# Tuning a nanobody against D,D-heptose 1,7-bisphosphate phosphatase

The nanobody covered the exposed edge of a β-sheet on D,D-heptose 1,7-bisphosphate phosphatase, along with the neighbouring helices and loops. This surface mixed open backbone with aromatic and charged side chains, and the binder met it mainly through CDR3.

Target sequence: MKLIILDRDGVLNHDRDDFVKSADEWVPIEGSMDAVAFLKQADYTVVVATNQSGIGRHYFTMQDLNEMHEKLHRLAREAGGGIDGIWFCPHTDSARCHCRKPKPGMVEDILDRFNMSAEGVYMVGDSLRDLQAIAAVGGQPVLVLTGKGKKTLAAGGLPENTQVFDDLLAFAKHLNTQPAPQQDALCSG

Starting nanobody: QVQLVESGGGMVQPGGSLRLSCAASGFTFSSRDMSWVRRAPGKGPEWVSYISSDGSSKLYADSVKGRFTISRDNAKNTLYLQMNSLKPEDTALYYCARGFEIPYNDDYWGQGTQVTVSS

In silico complex, binder last:
């Protein structure tokens, strides 16, 4: 199985300083739905792991979040792809939960759901916390320069072996030029 | 192996009540936050409610707030959803989940428990 974990804001959709609070405010980044379609065509399982502290801060509701994610699923399907699942963390830092990135709780739950180790698993984000969450379990961090990505790159301190791309579409195209990970020889045996 | 087995669904008239149960095994239930998720006919999964591992924090979708109550019994490894004042739009297949995971593909969910609200 091939698995990619995506951040939502700044990777799939335009980020907002005052939070993305509704489906109307959730606007896909140009090319991001096509990128998801390319990843699905390359036989990737594509999931989202997103911090959504706007819930814990009471800036928007769970109904608003459900509607945003219904829109994401619809647009991804209309582009010929799809999102295989969404994990979110509604907490603020003060809640001291395990799921809020850079803590690896959502990544660990995703890997457990698919019965996978972190080896060869990409996580694509625009913030250091995304890269740290996947690095903490030994996966492959990928930085995109959309959203906060340019600020993240300029600030430095990226995990070792972090790959950098202009946007999600550039990364998806790069993967289409790569041979599939040689996970096992069972397809020949 | 993580297993989550839902029960307690059924057919009920509008305004009625049901209590759903979720029996958990294969992990330390008392250390995990839990959620209820539902799928209405022809729709994708929708998050409904959440409870923290110690039961001290609960969240609800606006559409169910005031009508549904999530609870847990950590000694019995069981999650509950008390559903009151049921409406036709609550008709769905209900599932429990760890944390805030919302897999979209049906293959990643168990059987669930069907709630049907009709007159």

All structures were modelled, and their effects on binding were computed rather than measured. Numbering runs sequentially along each chain, with no antibody scheme. Each candidate was built on the template, meaning the best design up to that point.

## 1. Phe100 to Val

Changing the binder's Phe100 to Val was predicted to be severely damaging. The ring had rested against the target's Phe88 and Pro90, and with valine the model could not place the nanobody reliably. A small branched side chain probably could not cover that nonpolar patch.

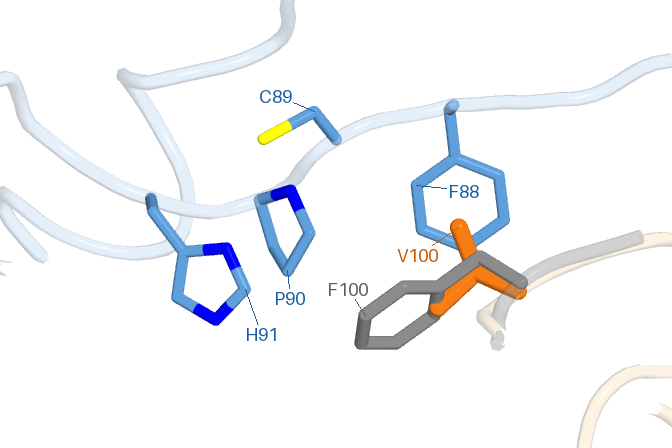
Phe100 to Val, with the old side chain in gray, the new one in orange, and target residues Phe88, Pro90 and His91 in blue. Throughout, dashed lines are the polar contacts of just the one model drawn; some don't hold up in repeat predictions, and the text doesn't count them.

## 2. Glu101 to Val

Glu101 to Val made the nanobody more likely to bind, by the model. Glutamate had formed a hydrogen bond with target Trp87 and a salt bridge with target Arg113. Valine gave these up but stayed against Trp87, while binder Phe100 gained a backbone hydrogen bond to target Phe88. Valine favors extended backbones, which may have helped CDR3 pair with the sheet edge. This candidate became the template.

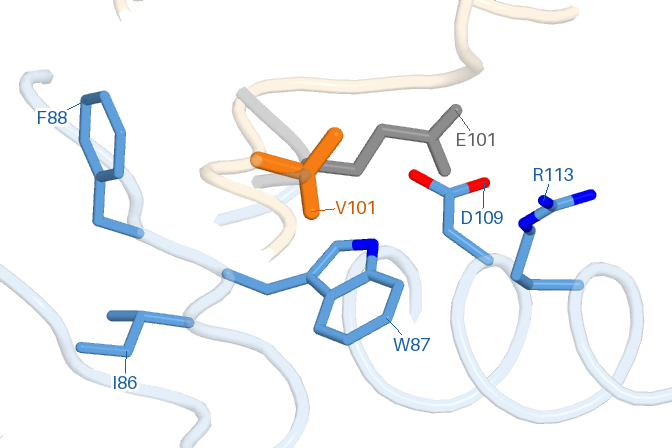
Glu101 to Val beside target Trp87, Phe88 and Arg113.

## 3. Arg32 to Tyr and Ile102 to Val

Together, Arg32 to Tyr in CDR1 and Ile102 to Val in CDR3 were predicted to be advantageous. Arginine's salt bridges to target Asp109 and Asp112 gave way to a tyrosine that only grazed Asp109. Val102 kept the backbone hydrogen bond to target Ile86 but lacked isoleucine's contact with Phe88. These losses did not explain the improvement, and neither substitution was tested alone. Both were carried forward.

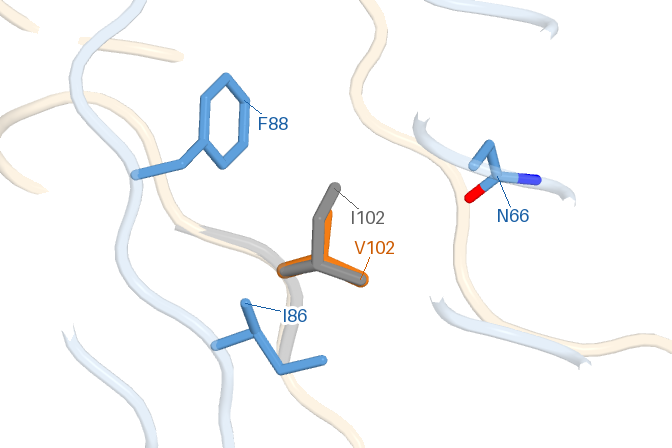
Ile102 to Val near target Asn66, Ile86 and Phe88.

## 4. Tyr104 to Phe

With Tyr104 changed to Phe, the model judged binding less likely. This CDR3 tyrosine had touched the target's His69, His73, Asp84 and Ile86 and hydrogen-bonded to the His69 backbone. Phenylalanine kept the backbone pairing with Asp84 but lay against His73 and Arg77. The hydroxyl may have helped seat the ring.

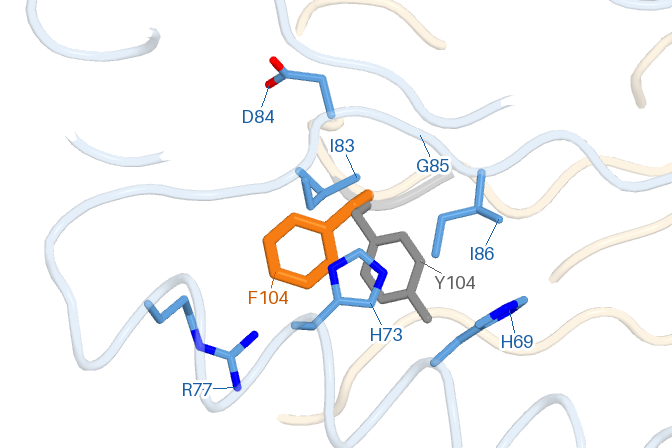
Tyr104 to Phe among target His69, His73, Arg77 and Asp84.

## 5. Tyr108 to Asp

Tyr108 to Asp, at the end of CDR3, was predicted to do heavy damage. Tyrosine had nestled among target Met1, Thr45, Asp84 and Phe114, with a hydrogen bond to Thr45. Only the backbone hydrogen bond to target Arg113 survived. Aspartate was presumably too short and too polar to fill the site.

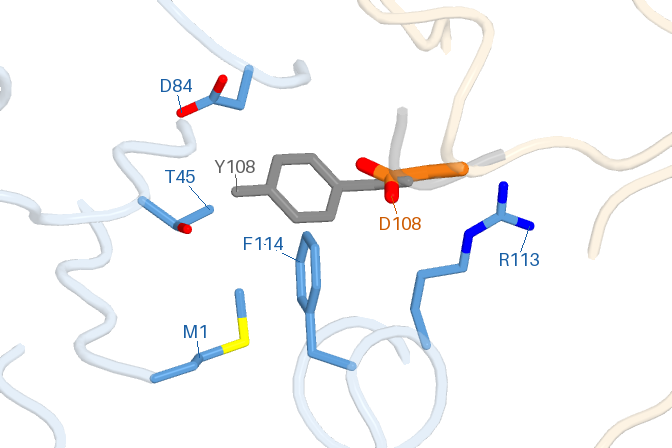
Tyr108 to Asp with target Met1, Thr45, Asp84 and Phe114.

## 6. Arg98 to Leu

Arg98 to Leu, at the base of CDR3, lowered the modelled likelihood of binding. Leucine touched target Asp109 but could not reproduce arginine's salt bridges to Asp109 and Asp112. Binder Tyr32 picked up a hydrogen bond to Asp112, apparently too little to replace a positive charge facing this acidic stretch of helix.

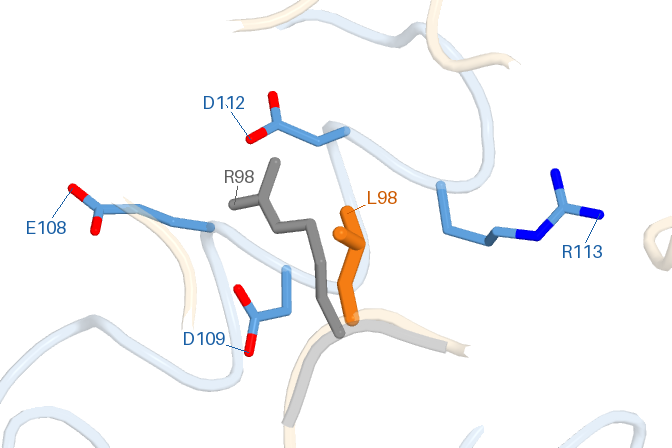
Arg98 to Leu opposite target Asp109 and Asp112.

## 7. Val101 to Gln

The candidate carrying Val101 to Gln was less likely to bind, by the model. Glutamine maintained contact with target Trp87 and added a hydrogen bond to Arg113. As with the original glutamate, a polar link from a flexible side chain seemed to be worth less than valine's compact shape.

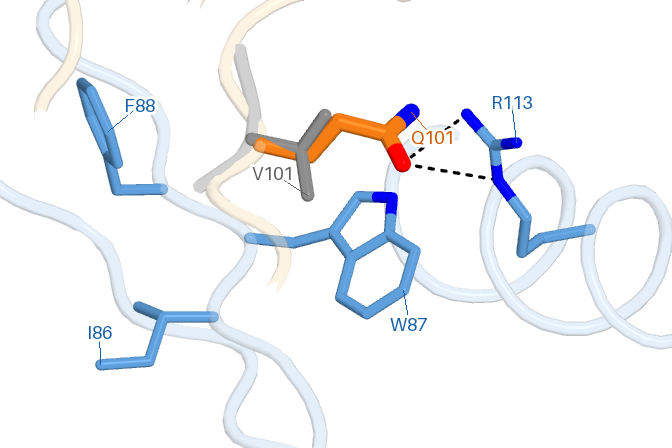
Val101 to Gln next to target Trp87 and Arg113.

## 8. Phe100 to Ile and Asn105 to His

Combining Phe100 to Ile with Asn105 to His was predicted to be highly damaging. In the template, Phe100 had lain on target Phe88 and Pro90, and Asn105 had hydrogen-bonded to target Asp84. The candidate had no dependable binding geometry. That echoed the earlier removal of the Phe100 ring, although the blame could not be divided between these substitutions.

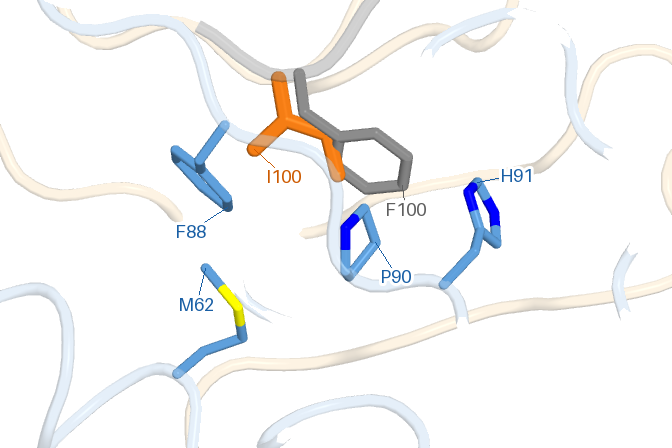
Phe100 to Ile near target Met62, Phe88 and Pro90.

## 9. Val101 to Gly

Val101 to Gly left the nanobody far less likely to bind in the model. Glycine hardly reached target Trp87, and the whole binder shifted. Some new contacts formed elsewhere, but the backbone bond between binder Phe100 and target Phe88 disappeared. Lost packing and a more flexible backbone probably both contributed.

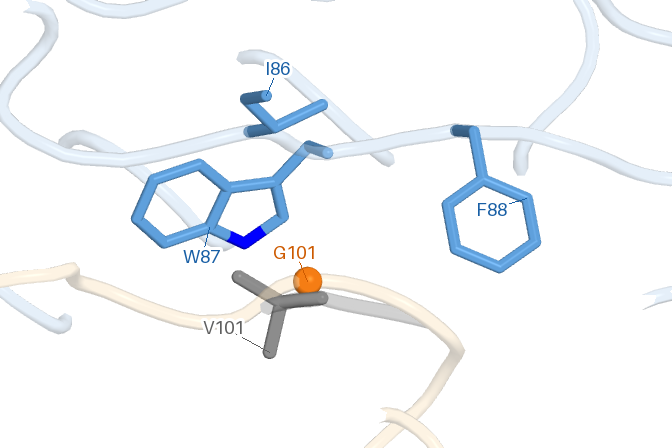
Val101 to Gly along target Ile86, Trp87 and Phe88.

## 10. Val101 to Met

For Val101 to Met, the predicted effect was damaging. Methionine sat against target Trp87 as valine had, but binder Trp109 lost its contact with that residue. Hydrophobicity alone therefore seemed insufficient, and the longer chain may have disturbed nearby packing.

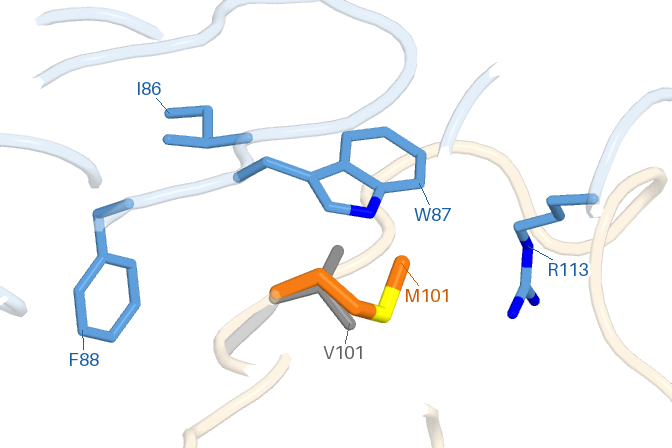
Val101 to Met beside target Trp87 and Arg113.

## 11. Pro103 to Ile

Pro103 to Ile, in the middle of CDR3, raised the modelled likelihood of binding. Proline had only brushed target Asp84 and Gly85, whereas isoleucine lay against Trp87 and Arg113. Binder Trp109 lost its contacts with that same pair. Isoleucine plausibly offered a better nonpolar fit to the indole ring and the hydrocarbon part of the arginine. The substitution joined the template.

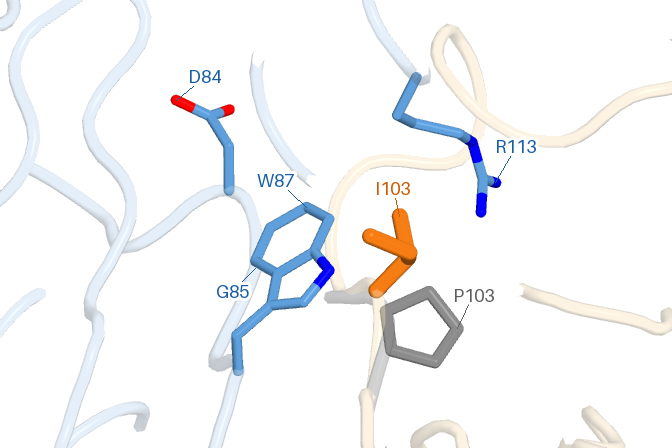
Pro103 to Ile with target Asp84, Gly85, Trp87 and Arg113.

## 12. Ile103 to Asp

Ile103 to Asp was predicted to be strongly damaging. Packing against target Trp87 and Arg113 largely vanished, and no salt bridge to Arg113 replaced it. Binder Asn105 also lost its backbone bond to target Asp84, and binder Tyr108 lost some packing. A charge at this position appeared to unsettle the following stretch of CDR3.

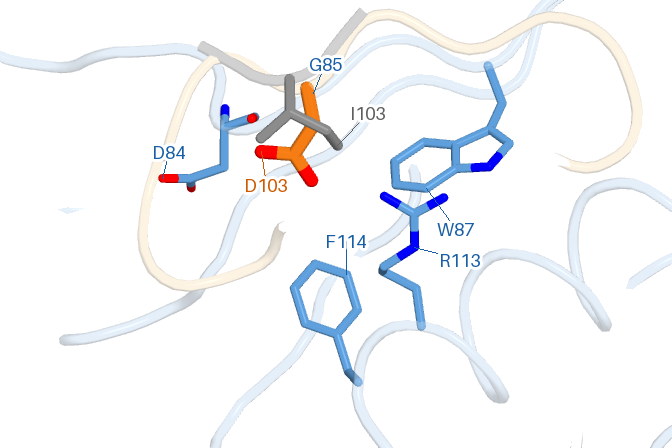
Ile103 to Asp near target Asp84, Trp87 and Arg113.

## 13. Tyr104 to Arg

Switching Tyr104 to Arg made binding much less likely, by the model. Arginine gained a salt bridge to target Glu70 and a hydrogen bond to His73, but lost tyrosine's contact with Ile86 and approached the target's positively charged Arg77. Repulsion and the missing ring probably outweighed the new polar bonds.

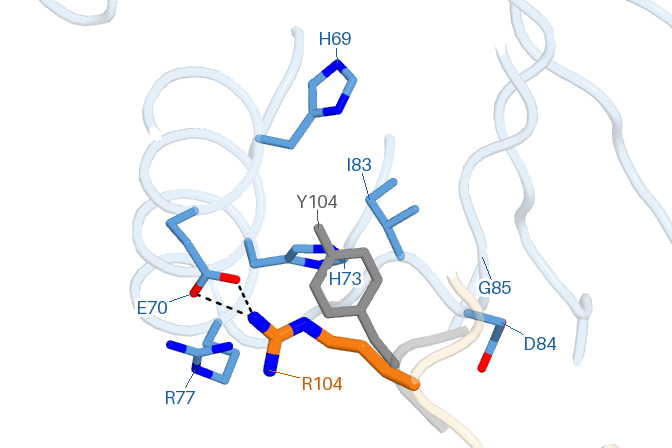
Tyr104 to Arg among target Glu70, His73 and Arg77.

## 14. Tyr108 to Thr

Tyr108 to Thr was damaging in the prediction. Threonine retained the backbone bond to target Arg113 and contact with Phe114, but no longer reached Met1, Thr45 or Asp84. Holding on to Phe114 without adding a charge may explain why it cost less than aspartate.

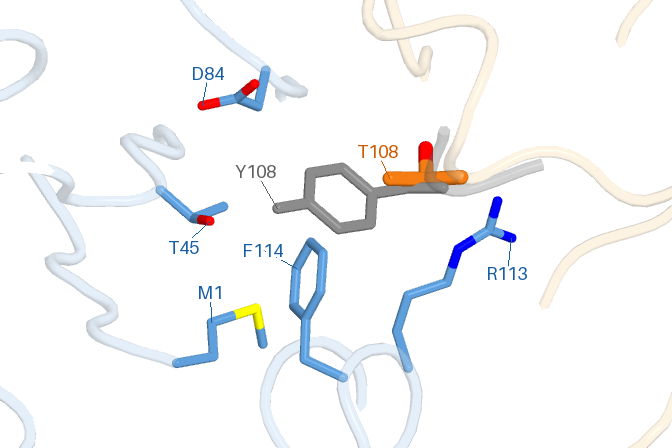
Tyr108 to Thr with target Met1, Thr45, Asp84 and Phe114.

## 15. Tyr104 to Gln

Tyr104 to Gln sharply reduced the modelled likelihood of binding. Glutamine hydrogen-bonded to target His73 but gave up contact with Ile86, and the neighbouring binder Asn105 lost its hydrogen bonds to target Asp84. Since phenylalanine had cost less than arginine or glutamine, though on an earlier template, an aromatic ring seemed important here.

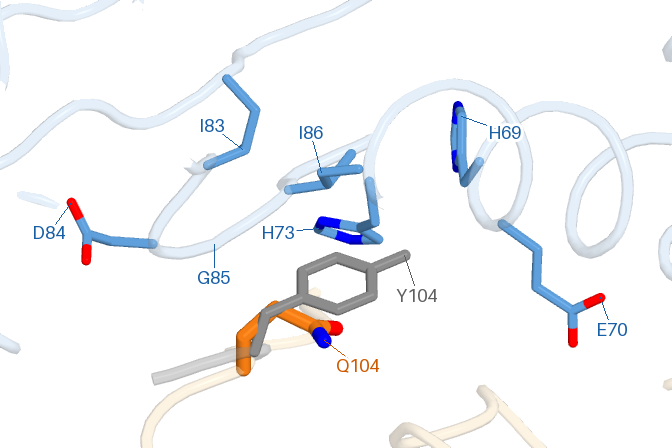
Tyr104 to Gln beside target His73, Asp84 and Ile86.

## 16. Ile103 to Lys

Changing Ile103 to Lys was predicted to be very damaging. Lysine still touched target Arg113, but brought a like charge close to it and lost contact with Trp87. With both charges having fared badly, the position appeared to need nonpolar bulk.

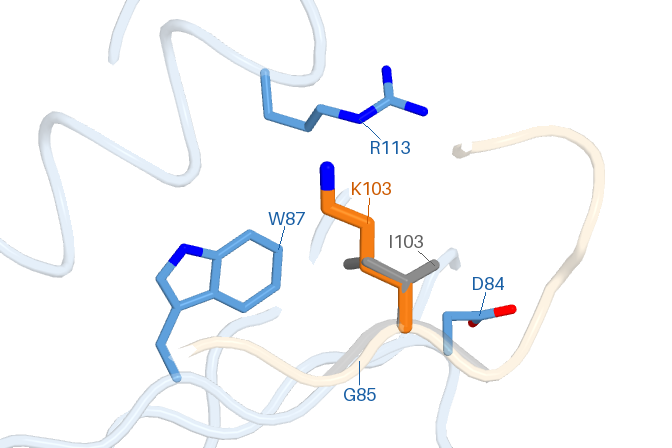
Ile103 to Lys next to target Trp87 and Arg113.

## 17. Asn105 to Trp

With Asn105 changed to Trp, the candidate was far less likely to bind, by the model. Asparagine had held target Asp84 through both backbone and side-chain hydrogen bonds. Tryptophan leaned on Asp84 and Phe114 without those bonds, and binder Ile103 lost contact with target Arg113. The bulky ring probably pushed this part of CDR3 out of place.

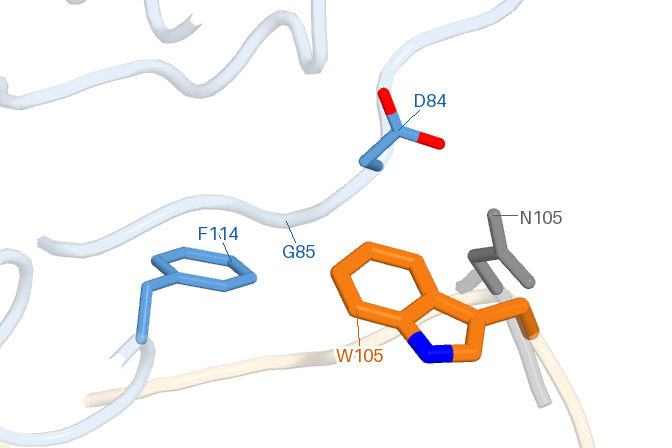
Asn105 to Trp near target Asp84, Gly85 and Phe114.

## The final design and what the predictions favored

Candidate 11 was the best overall and was far more likely to bind than the starting nanobody, by the model. It carried Arg32 to Tyr, Glu101 to Val, Ile102 to Val and Pro103 to Ile, and its interface was predicted with confidence.

Final nanobody: QVQLVESGGGMVQPGGSLRLSCAASGFTFSSYDMSWVRRAPGKGPEWVSYISSDGSSKLYADSVKGRFTISRDNAKNTLYLQMNSLKPEDTALYYCARGFVVIYNDDYWGQGTQVTVSS

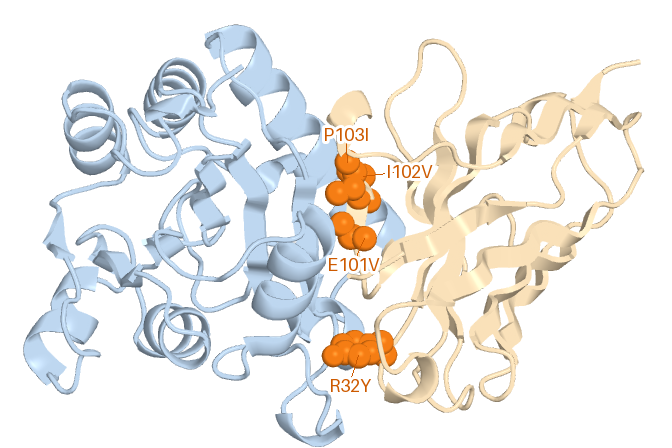
The final complex, with the target in pale blue, the binder in pale orange, and side chains that differ from the start as orange spheres.

The predictions favored a CDR3 that ran along the target's sheet edge like an extra strand. The backbone of binder Phe100 paired with target Phe88, Val102 with target Ile86, and Tyr104 and Asn105 with target Asp84. Against the target's Trp87, the preferred side chains were nonpolar and β-branched: valine at binder position 101 and isoleucine at 103.

Around that core, the model preferred aromatic rings: Phe100 on target Phe88 and Pro90, Tyr104 on target His73 and Ile86, and Tyr108 by target Thr45 and Phe114. Polar side chains were favored where they had matching partners, with binder Arg98 facing Asp109 and Asp112, and binder Asn105 bonding to Asp84.

The predictions argued against removing those rings or the charge at 98, putting glycine or a long side chain at 101, placing either charge at 103, or crowding 105 with a large ring. On this surface, an added hydrogen bond or salt bridge did not make up for lost packing or backbone pairing in the model.